Redesigning a nanobody against SrrA

The surface this nanobody covers on SrrA, a transcriptional regulatory protein from Lachnospiraceae, centres on a beta strand rich in isoleucine and phenylalanine. The target's largely hydrophobic N-terminal stretch lies nearby, and acidic and polar residues border the patch.

The target sequence, which may be one domain of the protein: MISILNFLKEGDTIFIFGSLVIDLKCRKVQIASRQIVLRRKEFDILALLAEHPGWVYTKEQIYQSIWCEEVPVDVDNAVTCQMKQLRKKLGENPKGTPYIETVWGVGYKFSHGM

The starting nanobody: EVQLVESGGGLVQPGGSLRLSCAASGRTSGVSAMGWFRQAPGKGRELVASISTSDGSTYYPDSVEGRFTISRDNAKRMVYLQMNSLRAEDTAVYYCAAFYQFGGMLIANYWGQGTQVTVSS

Numbering runs sequentially along each chain and follows no antibody scheme. In the starting design, L106 and A108 of the binder's CDR3 loop form backbone hydrogen bonds with target I16 and I14, while binder M105 and I107 rest against target F15. In the framework, F37, R45 and W111 gather around target I14, and R45 forms salt bridges with target D12 and D23.

Every structure and effect on binding here is a prediction model's presumably reasonable guess, and none has been measured. Each mutant carries substitutions in the binder and is compared with the reference, the best design up to that point.

1. Problem: F99, near the start of CDR3, lies against target I16. What happens when F99M trades its ring for a flexible chain? Solution: The mutant ranks higher and becomes the reference. M99 only grazes I16, but binder F37 now reaches that residue, R45 gains a hydrogen bond with target D23, and binder E1 no longer sits near the like charge of target E10. A slimmer side chain may let the framework settle closer.

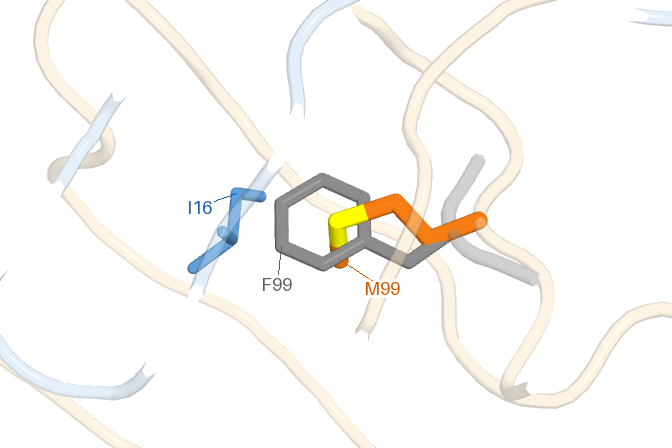
F99M beside target I16, with the old side chain in gray, the new one in orange and the target's residues in blue. Each close-up shows one of several predicted models, with close polar atoms joined by dashes; the text counts only contacts that most of the models share.

2. Problem: In CDR3, L106 meets target I16 through both backbone pairing and packing, and Y110 hydrogen-bonds to target E10. How does L106I/Y110R fare? Solution: It ranks lower. I106 keeps the leucine's contacts, and R110 forms a salt bridge with E10 and touches target F7. Binder W111 loses its packing against target D12, but the contacts are mostly gains and do not explain the drop.

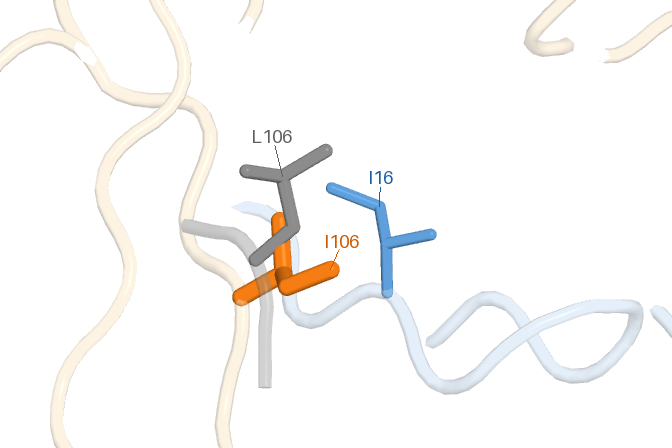
The L106I substitution next to target I16.

3. Problem: G104 in CDR3 has no side chain and only brushes target I16, F17, H112 and M114. What does G104V do? Solution: The modelled interaction gets stronger, and the valine is carried forward. V104 sits against H112 and M114, near the target's C-terminus. It probably covers surface that glycine leaves open, and it may also stiffen the loop.

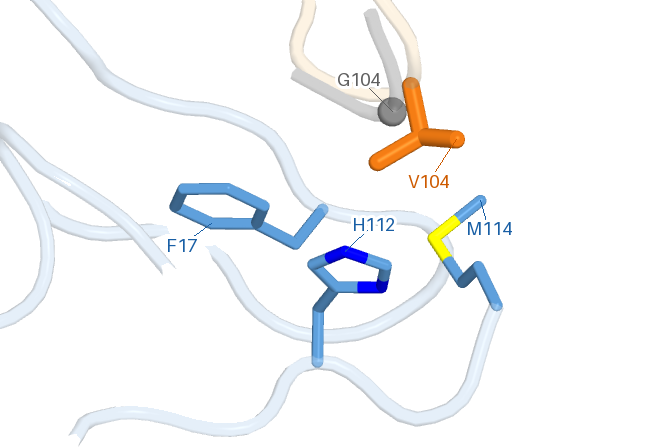
G104V with target F17, H112 and M114.

4. Problem: N109, late in CDR3, leans on target F7. How does the similarly sized but nonpolar side chain of N109L compare? Solution: This mutant ranks below the reference. L109 still touches F7, but binder Y100 loses that residue and V104 loses target M114. The leucine may shift the loop enough to loosen contacts elsewhere.

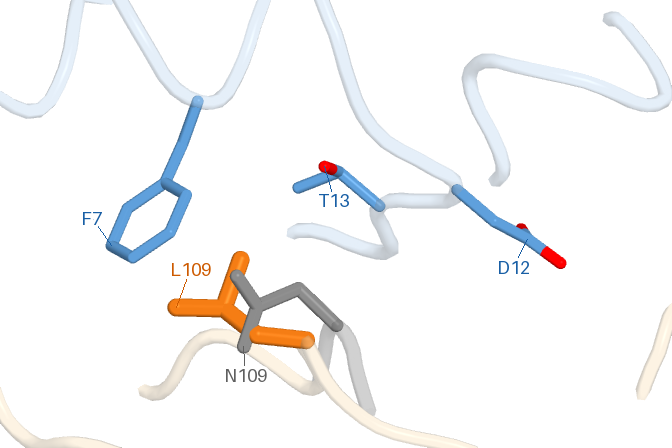
N109L near target F7, D12 and T13.

5. Problem: V104 contacts target H112 and M114, and its CDR3 neighbour M105 contacts target I4, F15 and F17. What comes of placing two aromatic side chains here with V104W/M105F? Solution: The modelled interaction gets much weaker. W104 keeps only H112, while F105 retains the methionine's partners and adds target P53. The pair may be too bulky or rigid to fit well, though their separate effects cannot be told apart.

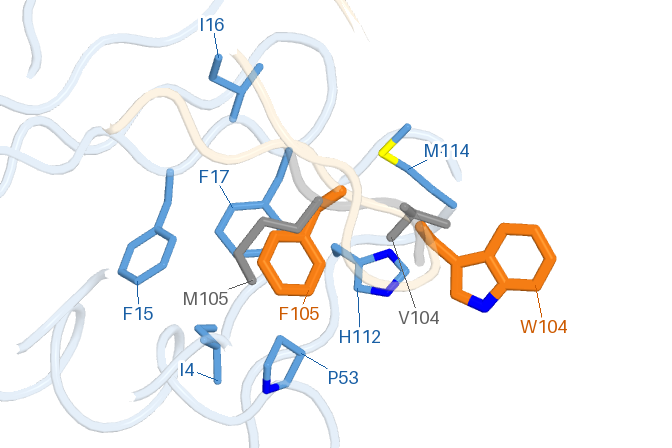
V104W/M105F among target I4, F15, F17, P53, H112 and M114.

6. Problem: The ring of Y100 in CDR3 rests on target F7. What if Y100S removes it? Solution: The ranking is essentially unchanged, so the reference stays. S100 has no lasting contact with the target, and binder I107 and N109 also let go of F7. Packing against F7 therefore seems to contribute little.

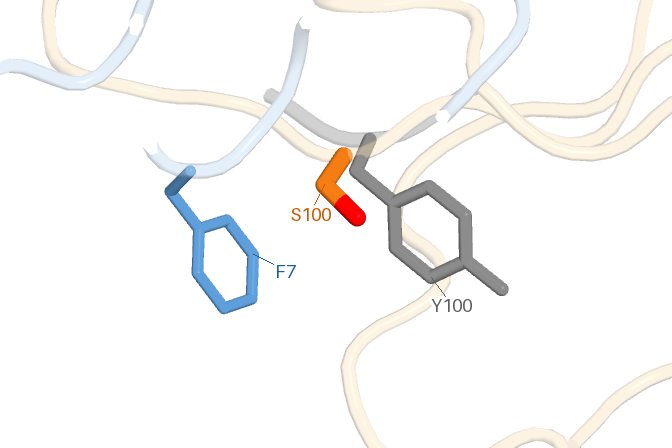
Y100S alongside target F7.

7. Problem: F102 in CDR3 lies against target S3 and F7. What is the effect of F102R, which introduces a long, positively charged side chain? Solution: The mutant ranks higher and takes over as the reference. R102 hydrogen-bonds to the backbone of target E51, in a helix, while binder Y100 loses contact with F7. Arginine's reach and hydrogen-bond donors plausibly offer a better anchor than the ring finds near the target's N-terminus.

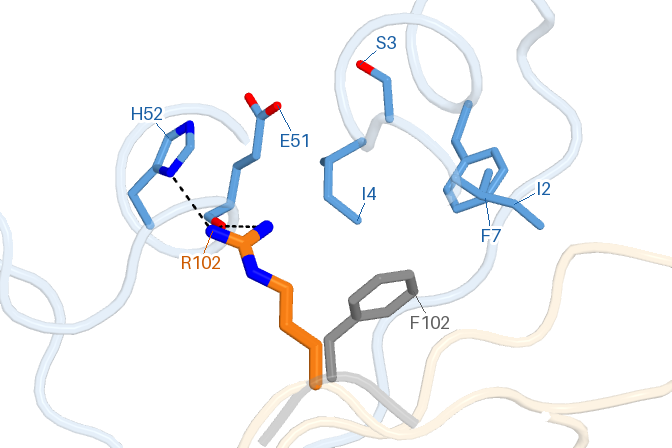
F102R with target S3, F7, E51 and H52.

8. Problem: Y110, at the end of CDR3, has no persistent target contact in the current reference. Does removing its hydroxyl with Y110F matter? Solution: The modelled interaction holds steady, and the tyrosine stays. F110 finds no regular partner either, which suggests that the hydroxyl is dispensable here.

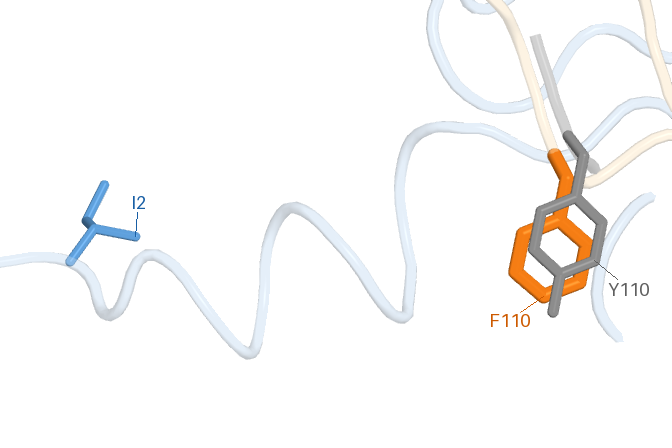
Y110F shown with target I2.

9. Problem: V104 sits against target H112 and M114. How does a larger, aromatic residue do there in V104Y? Solution: It ranks about level with the reference, which keeps its valine. Y104 touches the same two residues. The position evidently has room for a ring, but the extra size brings no apparent benefit.

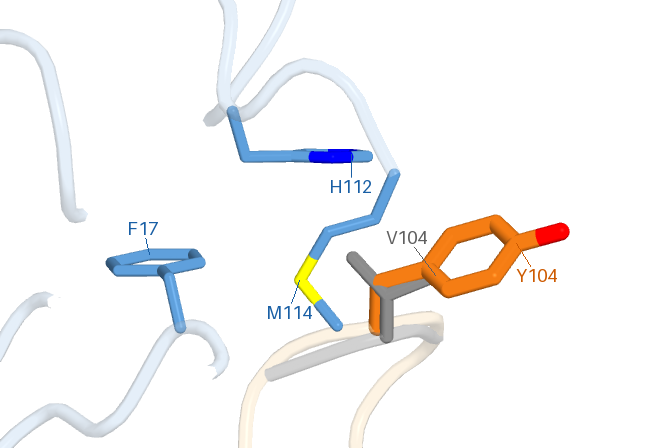
V104Y beside target F17, H112 and M114.

10. Problem: V104 covers target H112 and M114, while M105 now lies on target F15 and F17. What follows from V104E/M105I? Solution: The modelled interaction weakens. E104 hydrogen-bonds to H112 and touches target P53 but gives up M114, and I105 adds contacts with target E51 and P53. Binder R102 loses its hydrogen bond to the E51 backbone, which may outweigh these gains. Neither substitution can be blamed alone.

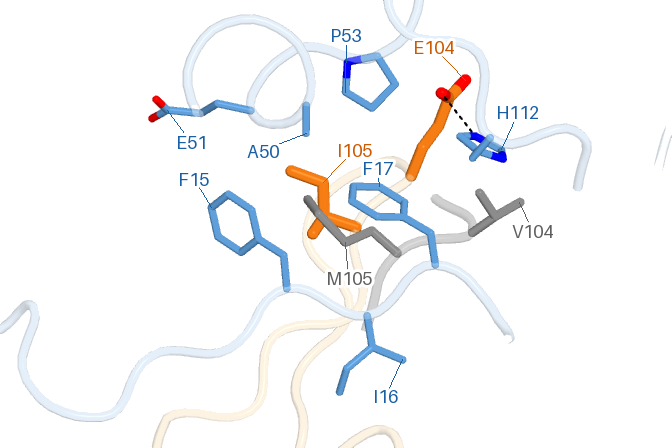
V104E/M105I among target F15, F17, E51, P53 and H112.

11. Problem: R102 donates a hydrogen bond to the backbone of target E51. Where does R102Y, with a ring and a hydroxyl, land? Solution: It ranks lower. Y102 makes no sustained target contact, and binder V104 slips off target M114, although I107 picks up target L8. With both phenylalanine and tyrosine trailing arginine, the long polar reach to E51 looks like the useful feature.

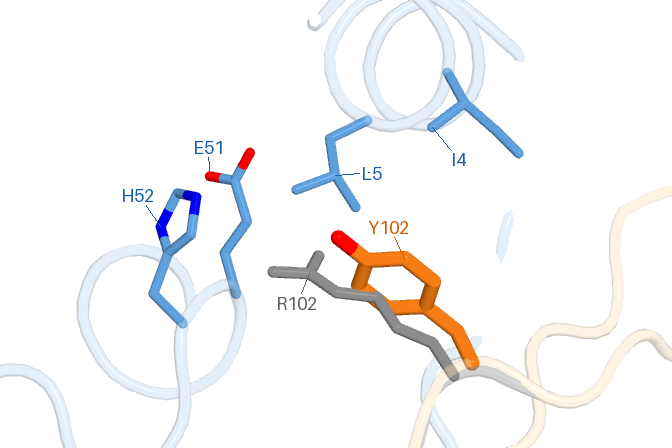
R102Y near target I4, L5, E51 and H52.

12. Problem: Binder A33 in CDR1 has no regular contact with the target, and Y100 only skims target I2. What does A33Y/Y100R change? Solution: The modelled interaction gets stronger, and both substitutions join the reference. Neither Y33 nor R100 touches the target consistently, so the contacts leave the gain unexplained. An indirect effect on the shape of CDR3 is possible, from either substitution or both.

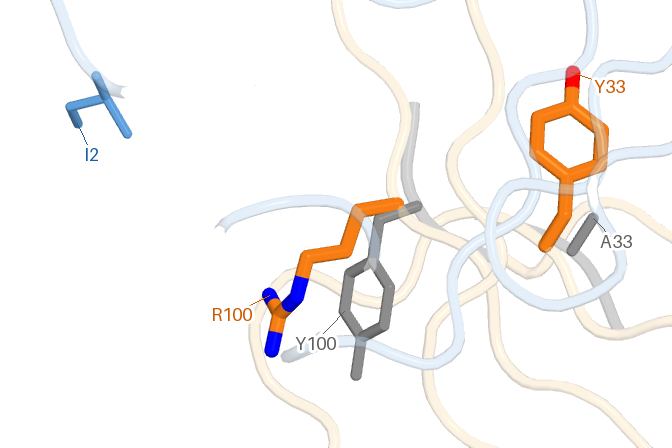
A33Y/Y100R shown with target I2.

13. Problem: L106 pairs with the backbone of target I16 and rests against that residue, while I107 contacts target F15. How does L106S/I107L perform? Solution: It ranks far lower, and the nanobody can no longer be placed reliably on the target. Serine removes hydrophobic surface and leucine moves a branch point, and either could disturb the segment that pairs with the target's strand.

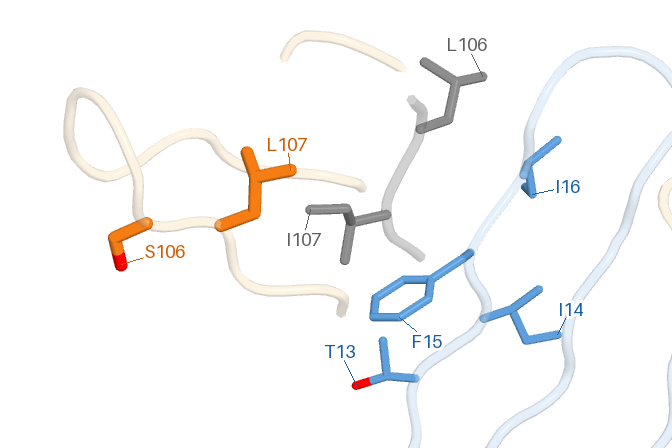
L106S/I107L laid onto the reference's pose, with target T13, I14, F15 and I16.

14. Problem: R102 bonds to the backbone of target E51, and A108 pairs backbone to backbone with target I14. What is the result of R102M/A108H? Solution: The mutant ranks far below the reference, with a pose too uncertain to read contacts from. Methionine cannot make arginine's side-chain hydrogen bond, and histidine might crowd the strand pairing, but the share of each is unknown.

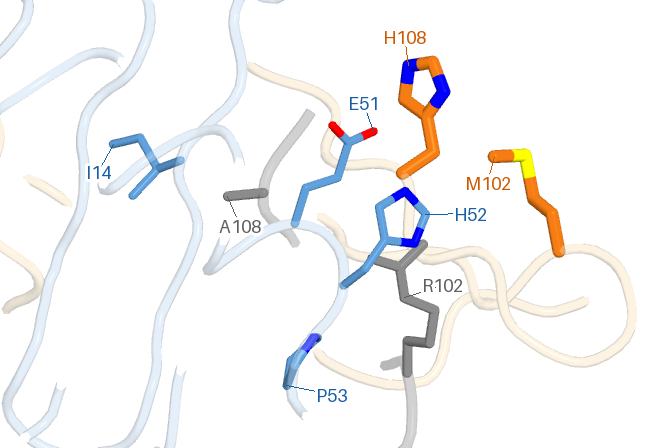
R102M/A108H overlaid on the reference's pose, with target I14, E51, H52 and P53.

15. Problem: I107 nestles against target F15. What happens when I107F offers that ring an aromatic partner? Solution: The modelled interaction becomes much weaker, and no dependable binding arrangement emerges. Both side chains are hydrophobic, so shape is the likely issue: a broad, flat ring may not fit where the compact isoleucine does.

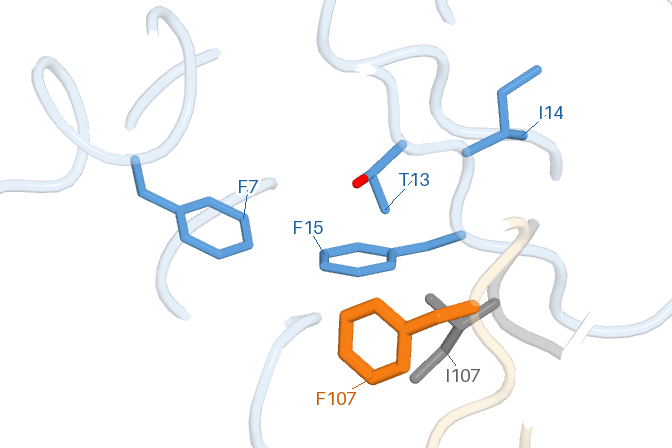
I107F placed on the reference's pose, with target F7, T13, I14 and F15.

16. Problem: M99 makes only glancing contact with target I16. How does the shorter, more polar side chain of M99T compare? Solution: It ranks much lower, and the prediction settles on no trustworthy pose. So light a contact hardly explains so large a loss. Since phenylalanine and methionine both support a defined interface, a sizeable nonpolar residue here may help hold CDR3 in shape.

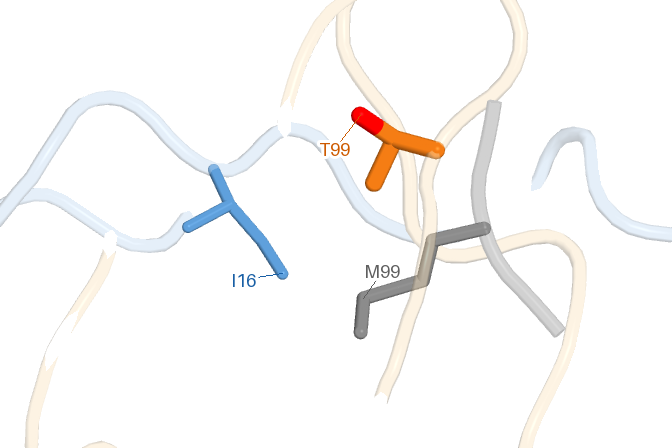
M99T next to target I16.

17. Problem: L106 meets target I16 with both its backbone and its side chain. What does L106N, a polar replacement of similar size, do? Solution: The modelled interaction weakens sharply, leaving the binder's position in doubt. Asparagine has the same backbone groups to offer, so the loss probably comes from putting an amide where a nonpolar side chain covers I16. That would also fit the earlier mutant containing L106S.

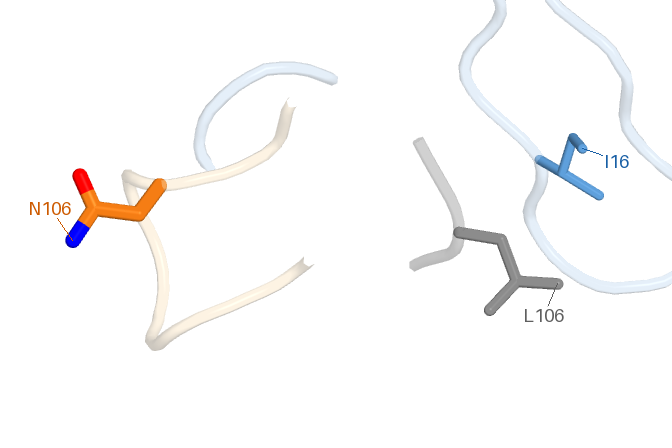
L106N superimposed on the reference's pose, beside target I16.

18. Problem: With L106 still paired with and resting on target I16, how does L106I do by itself? Solution: It ranks about the same, and the leucine is retained. I106 preserves both interactions with I16, though binder E46 loses a hydrogen bond to target S33. Either branched hydrocarbon seems to serve. This points toward Y110R as the liability in mutant 2, although the reference has changed since then.

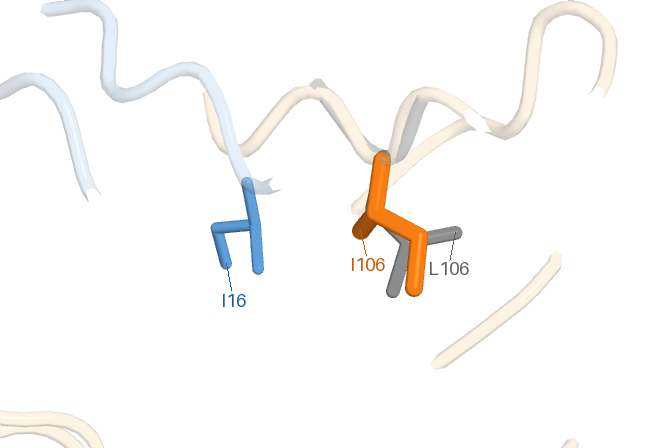
L106I with target I16.

19. Problem: M105 lies on target F15 and F17, and N109 now only brushes target D12 and T13. What does M105I/N109W bring? Solution: The mutant ranks far lower. I105 keeps F17 but exchanges F15 for target P53, while W109 makes no more contact than the asparagine. Losing F15 or accommodating a bulky tryptophan could each be costly, and this pair does not separate them.

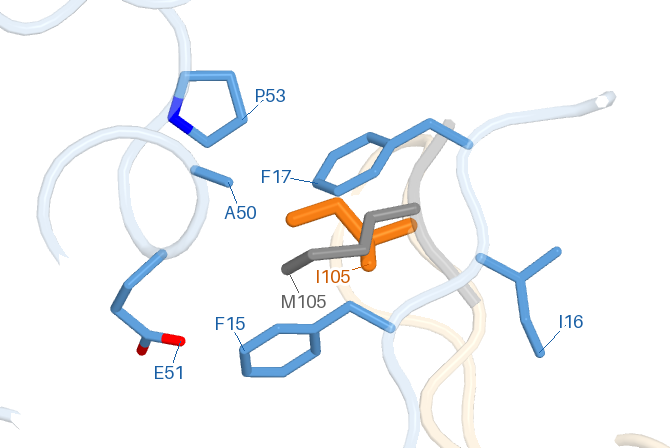
The M105I substitution among target F15, F17, E51 and P53.

The best design overall is mutant 12, which carries A33Y/F99M/Y100R/F102R/G104V. It ranks far higher than the starting nanobody, and its interface is predicted with confidence.

Its sequence: EVQLVESGGGLVQPGGSLRLSCAASGRTSGVSYMGWFRQAPGKGRELVASISTSDGSTYYPDSVEGRFTISRDNAKRMVYLQMNSLRAEDTAVYYCAAMRQRGVMLIANYWGQGTQVTVSS

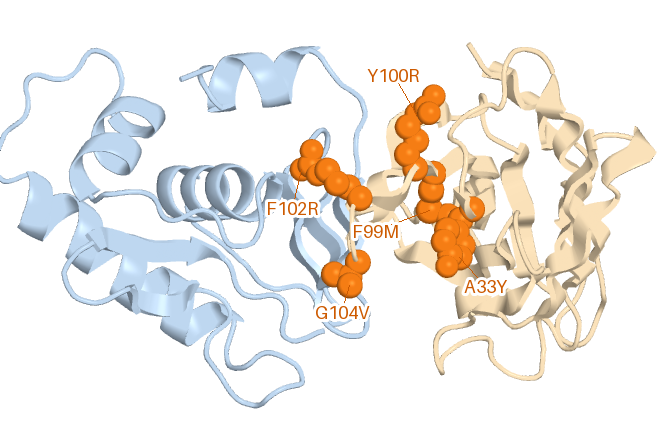
The whole final complex, with the target in pale blue, the binder in pale orange and the side chains that differ from the start as orange spheres.

What the predictions favor on this target is, above all, a CDR3 that pairs with the hydrophobic strand from target I14 to F17. Binder L106 and A108 supply the backbone hydrogen bonds, with leucine or isoleucine at 106 covering target I16, isoleucine at 107 on target F15, and methionine at 105 across F15 and F17. Framework F37, R45 and W111 complete the patch around target I14, with R45 also engaging target D12 and D23, though no mutant tests these three.

Around that core, the predictions prefer arginine at binder position 102 to reach the backbone of target E51, valine or tyrosine at 104 to cover target H112 and M114, and methionine at 99. Binder Y33 and R100 help as a pair, for reasons the contacts do not reveal. Packing against target F7 appears optional, as does the hydroxyl of binder Y110.

The single changes to avoid in the binder are a polar residue such as asparagine at 106, phenylalanine at 107 and threonine at 99, followed by the less damaging leucine at 109 and an aromatic ring in place of arginine at 102. Every mutant that replaces M105 or A108 also ranks lower, but always with a second substitution present, so keeping those two is a cautious choice rather than a demonstrated need.